The target is uracil-DNA glycosylase from Betaproteobacteria; the sequence here may be just one domain of it. The binder's site spans a short strand, a helix and nearby loops.

Target sequence: MATKPEEQLADCNNCAHYYITHDVNFRYGCRALDFKSQRQPILVVIEASGQQCHFFQQKEPRQE

The starting design is an 83-residue minibinder: PPQELIKEIAAEIIEAMEETGEATSEIVNAVVDEYLEEAVKKGDKDAIDAITKLQVKIKMVIKQAGKVEPKVIEQIKQIGQNQ

In silico complex, binder last:
């Protein structure tokens, strides 16, 4: 059960802020920084900042 | 090379922030979206990548500050000059 890494390698699929946009040119979105991108947003954040993403938030497995 | 473009975008963001008195993600998006649209039309992937990284860098700065102040303006100028 190693499912609770808070600083796991860039993995938007487990981030609560990640979403798929309906913009064919910028398919991937991040709600924490409010931007859309052509690549996984976490990769853009790491490349832009030189650091791990400070805004990663593990998705909650329950609906509510 | 997108350096001159990035400097121009950063300057427009600073101008918009000084005019409104606010440092918000919405202001950054309003400026950046028109440049991203142009880069997409040109198929200029280097420009798209550079602009996207620029907005992320600026948003990280303003997310901590939340307001317009000389320190924030200077940080944004440096981001635009050193990209």
């Amino acid at each position: 059960m190693a499912t609770k890494p808070e600083e796991q390698l860039a993995d938007c699929n487990n981030c609560a802020h990640y979403y798929i946009t309906h913009d064919v040119n910028f398919r991937y979105g991040c709600r924490a920084l409010d931007f859309k991108s052509q690549r996984q947003p976490i990769l853009v954040v790491i490349e832009a900042s030189g650091q791990q993403c400070h805004f990663f938030q593990q998705k909650e497995p329950r609906q509510e | 090379p997108p350096q001159e473009l990035i400097k121009e975008i950063a300057a427009e963001i600073i101008e918009a922030m000084e005019e409104t008195g606010e440092a918000t993600s919405e202001i950054v998006n309003a400026v950046v979206d028109e440049y991203l649209e142009e880069a997409v039309k040109k198929g200029d992937k280097d420009a798209i990548d550079a602009i996207t990284k620029l907005q992320v860098k600026i948003k990280m700065v303003i997310k901590q500050a939340g307001k317009v102040e000389p320190k924030v303006i200077e940080q944004i100028k440096q981001i635009g000059q050193n990209q």

The binder's second helix meets target N25, F26 and D34. Its third helix lies along the target's strand (D34 to S37) and helix (around V44 to S49). All structures and outcomes here are computed predictions, not laboratory measurements. Each trial makes one or more swaps in the best design so far, called the reference, and is compared with it.

## Trial 1: L36K

Binder L36, in the second helix, rests against target F26. When L36K is modeled, the complex is stabilized. The lysine keeps the F26 contact and adds a hydrogen bond to the backbone of the target's own K36, while binder K59 gains a salt bridge to target D34. Lysine probably suits this spot because its carbon chain can cover the ring while its amine reaches a backbone oxygen. L36K is carried forward.

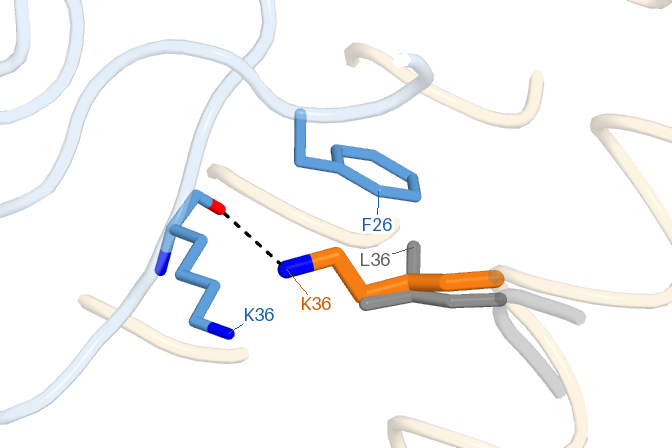
L36K, with the old side chain in gray, the new one in orange, and target F26 and K36 in blue. Only one of the repeated predictions is pictured each time, with dashes for its possible hydrogen bonds; the text goes by what most predictions agree on, which may be fewer bonds.

## Trial 2: V40A and K57S

Binder V40, in the second helix, touches target N25 and F26, and K57, in the third, lies against target A48. If you make V40A and K57S, predicted binding stays put. Alanine retains valine's partners, and serine hydrogen-bonds to the backbone of target A48. The smaller side chains seem to preserve enough contact, but the reference is unchanged.

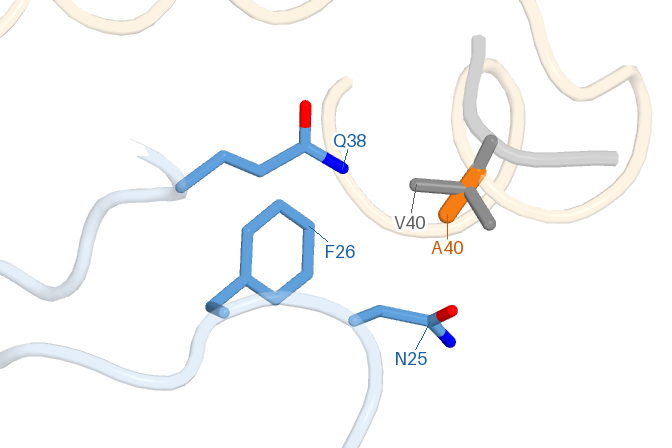
V40A beside target N25, F26 and Q38.

## Trial 3: S25Q, N29K and T52I

In the reference's second helix, S25 grazes target L33 and D34, while N29 hydrogen-bonds to D34's backbone and side chain. Binder T52, in the third helix, touches target F35 and S37. If we introduce S25Q, N29K and T52I, we can expect looser binding.

Binder Q25 only brushes target L33, K29 loses the hydrogen bonds to target D34, and I52 adds contact with target F26. The lost bonds are a plausible cause, though this trial cannot separate the swaps. None is kept.

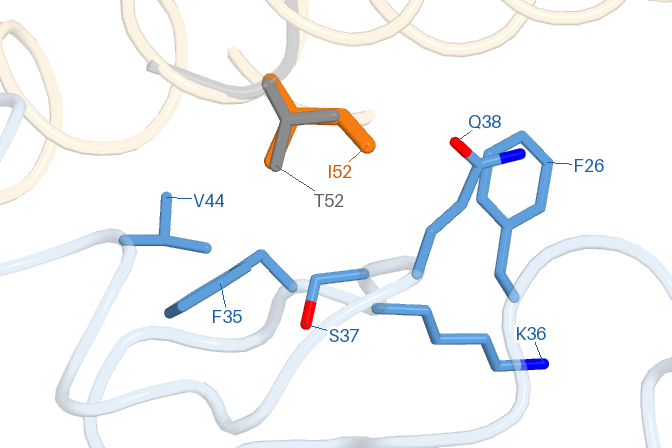
T52I among target F26, F35, S37 and their neighbors.

## Trial 4: I48M

Binder I48, in the third helix, sits against target F26 and Q38. The I48M variant is predicted to be about on par with the reference. Methionine also reaches target N25, and binder D49 gains a backbone hydrogen bond with target Q38, but the salt bridge from binder K59 to target D34 disappears. These changes may offset one another, and the reference stands.

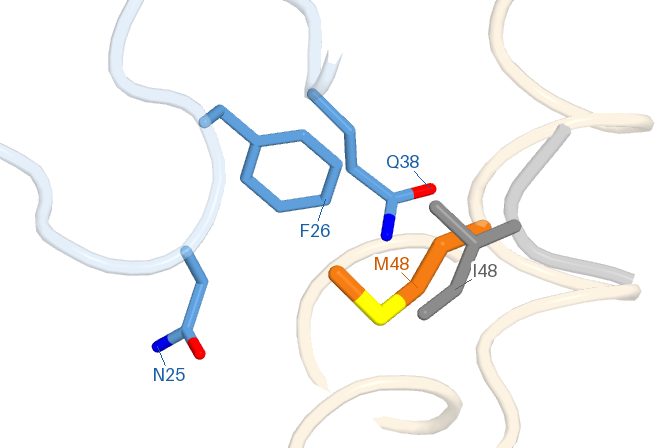
I48M with target N25, F26 and Q38.

## Trial 5: N29Q

Binder N29 holds target D34 through backbone and side-chain hydrogen bonds. Swap in glutamine and the design ends up a weaker predicted binder. Q29 makes only glancing contact with that aspartate, and a new hydrogen bond from binder K63 to the backbone of target A32 does not compensate. Glutamine offers the same amide one carbon farther out, so reach appears to matter, as the long lysine in trial 3 also suggests. N29 stays.

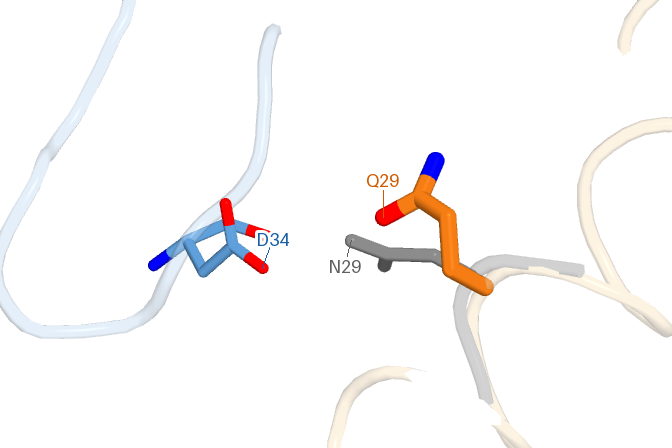
N29Q next to target D34.

## Trial 6: D49E

Binder D49, in the third helix, forms a salt bridge with target R39 but also lies near the negative charge of target E47. When D49E is modeled, the complex is essentially unaffected. Glutamate keeps the bridge and is no longer close to E47, which suggests that the repulsion costs little and either acid serves. The reference retains D49.

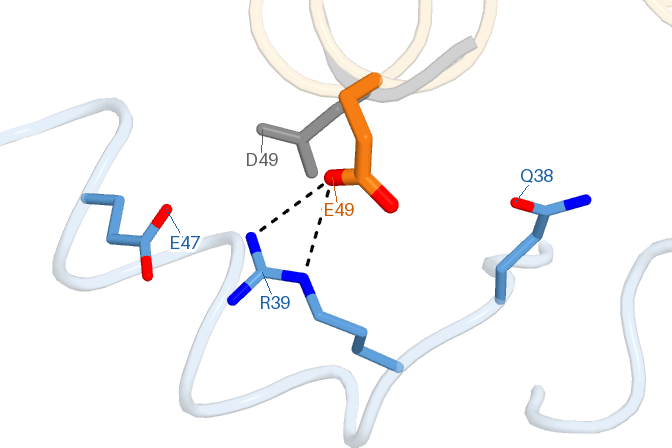
D49E with target Q38, R39 and E47.

## Trial 7: I48T

This swap puts a smaller, more polar residue where binder I48 meets target F26 and Q38. If you make I48T, computed binding holds about level. Threonine touches the same partners. Together with the methionine result, this points to a position tolerant of some variation in size and polarity. The swap is not adopted.

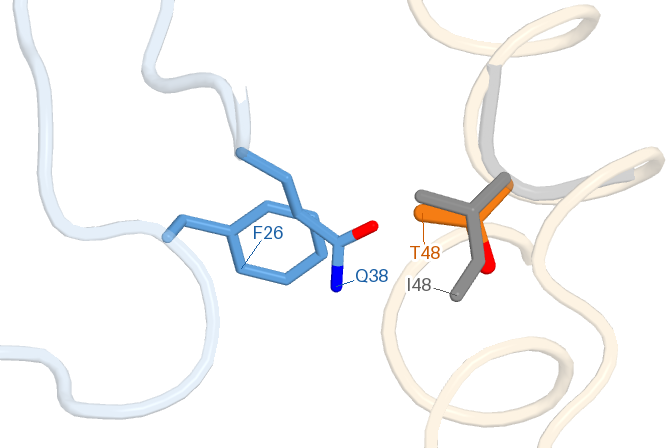
I48T beside target F26 and Q38.

## Trial 8: K53M

Binder K53, in the third helix, lies against target E47 and A48, forming a salt bridge with E47 while sitting near the positive R39. If we introduce K53M, the prediction is steady binding. Methionine gives up both the attraction and the repulsion, keeps the packing, and reaches target V44, as binder V56 now does too. Extra nonpolar contact may balance the lost bridge. K53 remains in the reference.

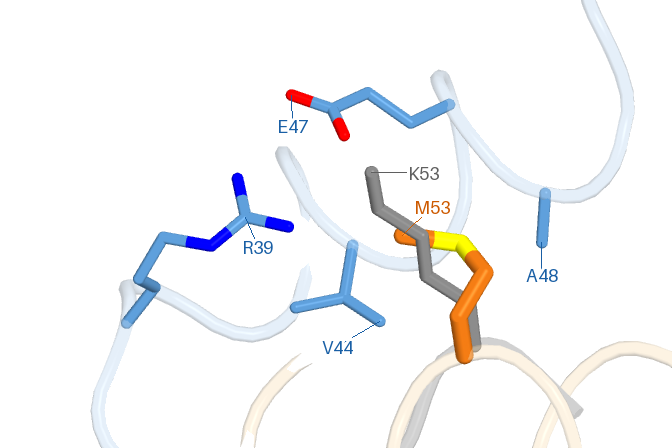
K53M among target R39, V44, E47 and A48.

## Trial 9: S25L and D49N

Binder S25 lightly touches target L33 and D34, and binder D49 pairs with target R39. The variant carrying S25L and D49N is predicted to bind more loosely than the reference. Leucine makes fuller contact with L33 and D34, but the neutral asparagine scarcely engages R39. Binder K59 also loses its bridge to target D34, and T52 its contact with target S37. Lost charge pairing may outweigh the new packing, although neither swap is tested alone. Both are dropped.

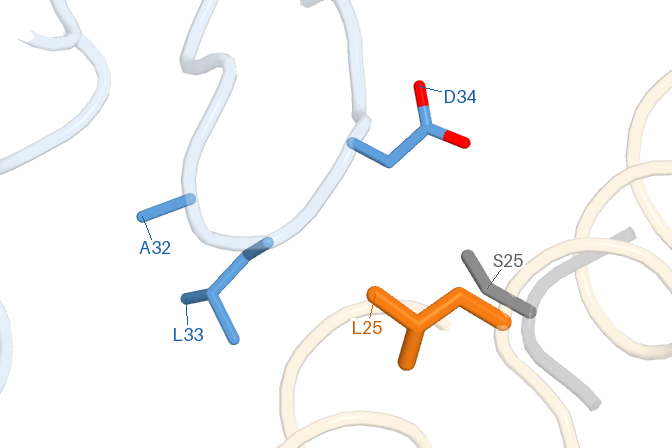
S25L with target A32, L33 and D34.

## Trial 10: K36I

Binder K36 covers target F26 and hydrogen-bonds to the backbone of target K36. Swap in isoleucine and the binder ends up weaker in the prediction. The F26 contact survives, but the hydrogen bond goes, along with the bridge from binder K59 to target D34. This mirrors trial 1: leucine and isoleucine both supply nonpolar surface, so lysine's advantage probably lies in its polar tip. The lysine stays.

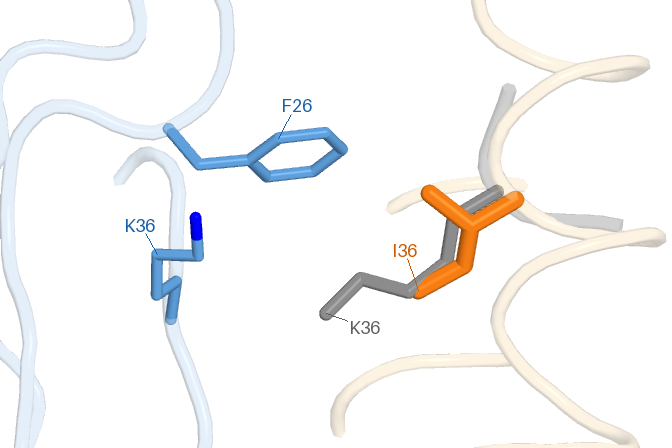
Binder swap K36I beside target F26 and K36.

## Trial 11: V56E

Binder V56, in the third helix, nestles among target F35, V45 and A48. When V56E is modeled, the complex is greatly destabilized. The binder can no longer be placed reliably on the target, so there are no new contacts to interpret. The likely problem is that glutamate would have to shed water to enter a nonpolar patch that offers its charge no partner. V56 is retained.

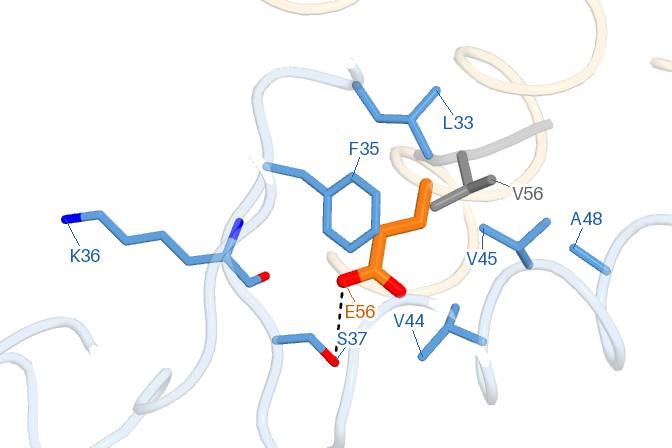
V56E with target F35, V45, A48 and surrounding residues.

## Trial 12: K57R and K59I

Both positions are in the binder's third helix. K57 touches target A48, while K59 rests on target L33, hydrogen-bonds to the backbones of L33 and D34, and forms a salt bridge with D34. If you make K57R and K59I, predicted binding goes up.

Arginine lies against target A48 and S49 and hydrogen-bonds to the A48 backbone. Isoleucine keeps only the L33 contact. Nearby, binder K63 leaves target F55, settles against L33 and takes over the D34 salt bridge. Binder S25 gains contact with D34, while N29 loses its bond to that side chain. Arginine's broader contact and the replacement bridge may explain the gain, but neither swap can be credited alone. Both enter the reference.

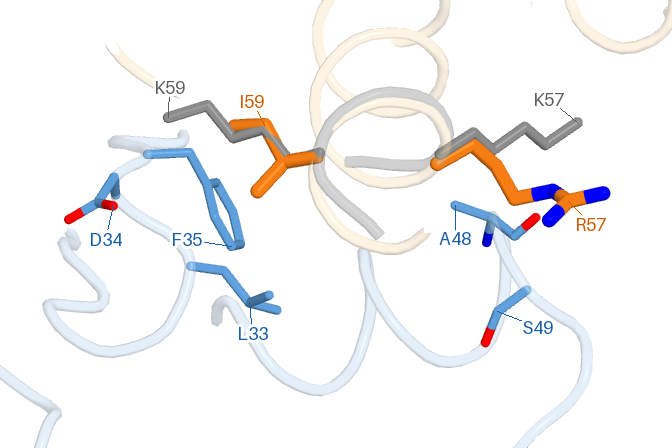
K57R and K59I with target L33, D34, F35, A48 and S49.

## Trial 13: I27T, T52I and G80A

Binder T52 now touches target F35, S37 and V44. Binder I27, in the second helix, and G80, in the fourth, have no consistent target contact. If we introduce I27T, T52I and G80A, we can expect tighter binding.

Binder I52 meets target F26, F35 and S37, while binder I48 releases F26. Positions 27 and 80 still make no lasting contact. Isoleucine may suit the aromatic rings better than threonine, and alanine may steady its helix. However, T52I also appears in the unfavorable combination of trial 3, and its own effect is never isolated. All three swaps are carried forward.

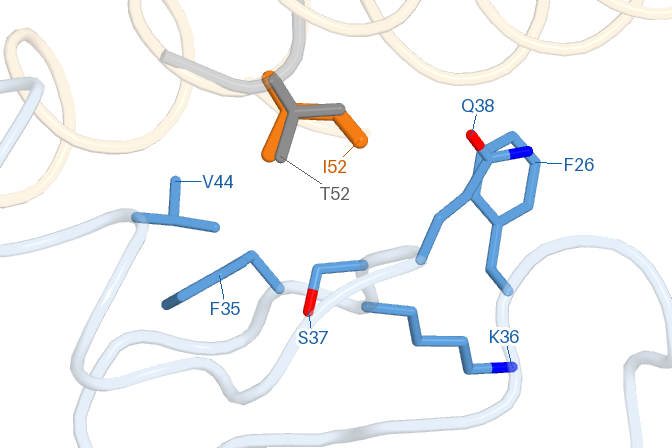
T52I with target F26, F35, S37, V44 and nearby residues.

## Trial 14: Q3K and E8K

Binder Q3 and E8 sit in the first helix, without sustained contact with the target. The variant with Q3K and E8K is predicted to be a looser binder than the reference. Neither lysine gains a regular partner, so the contacts do not explain the result. The swaps do make the binder more positive, which could act indirectly. Neither is kept.

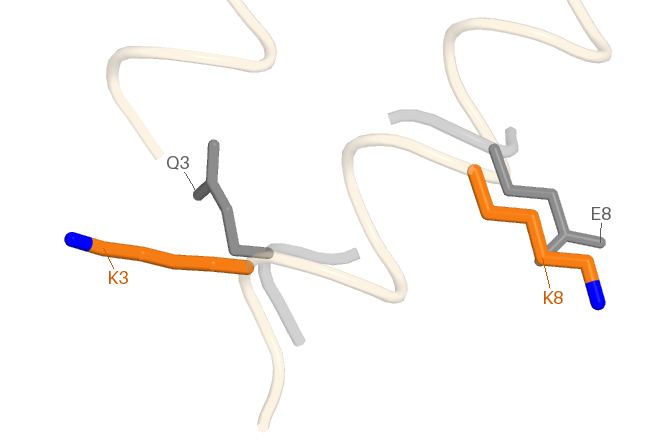
Q3K and E8K, with no target residue near enough to draw.

## Trial 15: Q3K

Here binder Q3, away from the interface, changes by itself. Swap in lysine and the design ends up a weaker predicted binder. Again the contacts offer no explanation. Q3K is thus unfavorable without E8K, whose own effect remains unknown. The reference keeps Q3.

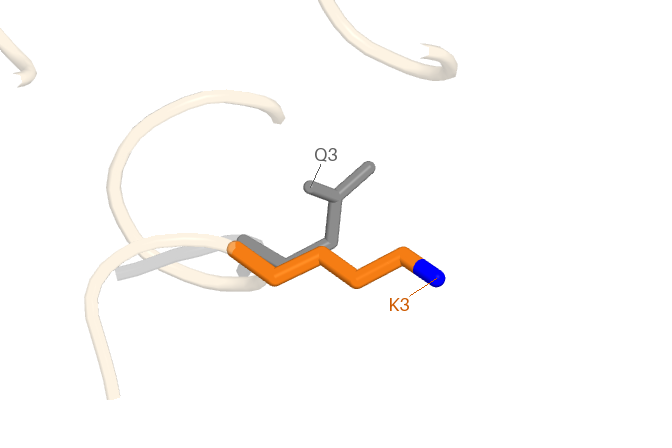
Q3K, with no target residue close enough to show.

## Trial 16: M17I and V40K

Binder M17, in the first helix, has no regular target partner, while V40 touches target N25 and F26. When M17I and V40K are modeled, the complex is destabilized. I17 stays off the interface, and K40 keeps target N25 but loses F26. Since alanine preserves that ring contact in the neutral trial 2, its loss is a plausible cause, though M17I could also disturb the binder's own packing. Neither swap is adopted.

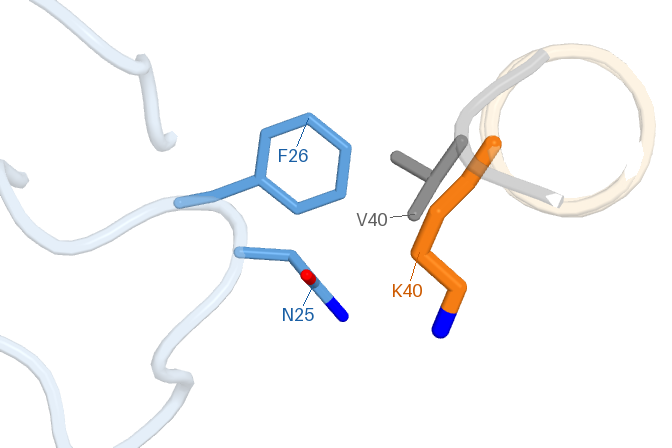
V40K beside target N25 and F26.

## What this target wants from a binder

The best design is the reference from trial 13, carrying I27T, L36K, T52I, K57R, K59I and G80A. It is predicted to bind far better than the start, and its interface is modeled with confidence.

Final sequence: PPQELIKEIAAEIIEAMEETGEATSETVNAVVDEYKEEAVKKGDKDAIDAIIKLQVRIIMVIKQAGKVEPKVIEQIKQIAQNQ

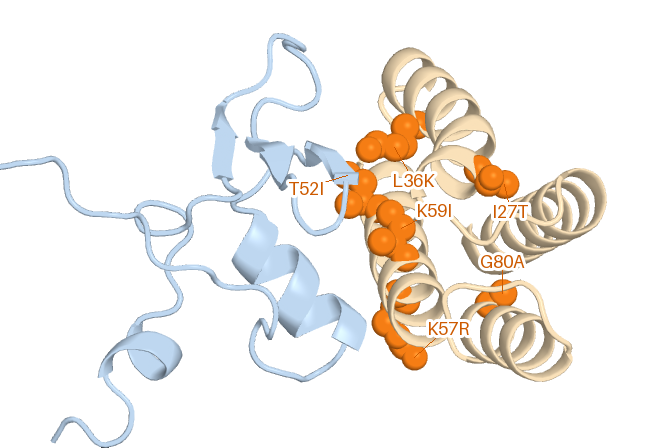
The whole final complex, with the target in pale blue, the binder in pale orange and the side chains that differ from the start as orange spheres.

The predictions favor a nonpolar face on the binder's third helix. V56 sits among target F35, V45 and A48, flanked by binder I52 against target F26 and F35, and by binder I59 and M60 against target L33. On the second helix, a small nonpolar residue at position 40 maintains contact with target F26.

Around that face, they favor polar side chains of the right length to reach the target's backbone. The clearest cases are lysine at binder position 36 and asparagine at 29. Binder R57 fits the same pattern, though it, I52 and I59 are supported only by combined swaps. Binder S25 and K63 engage target D34, and either acid at binder position 49 pairs with target R39. There is more freedom at binder position 48, which accepts methionine or threonine, and at 53, which accepts methionine.

Above all, the predictions argue against an acid at binder position 56. They also disfavor longer side chains at 29, purely nonpolar ones at 36, and lysine at 3 despite its distance from the target. More tentatively, they disfavor combinations that give up the salt bridge to target R39 or the contact between binder position 40 and target F26.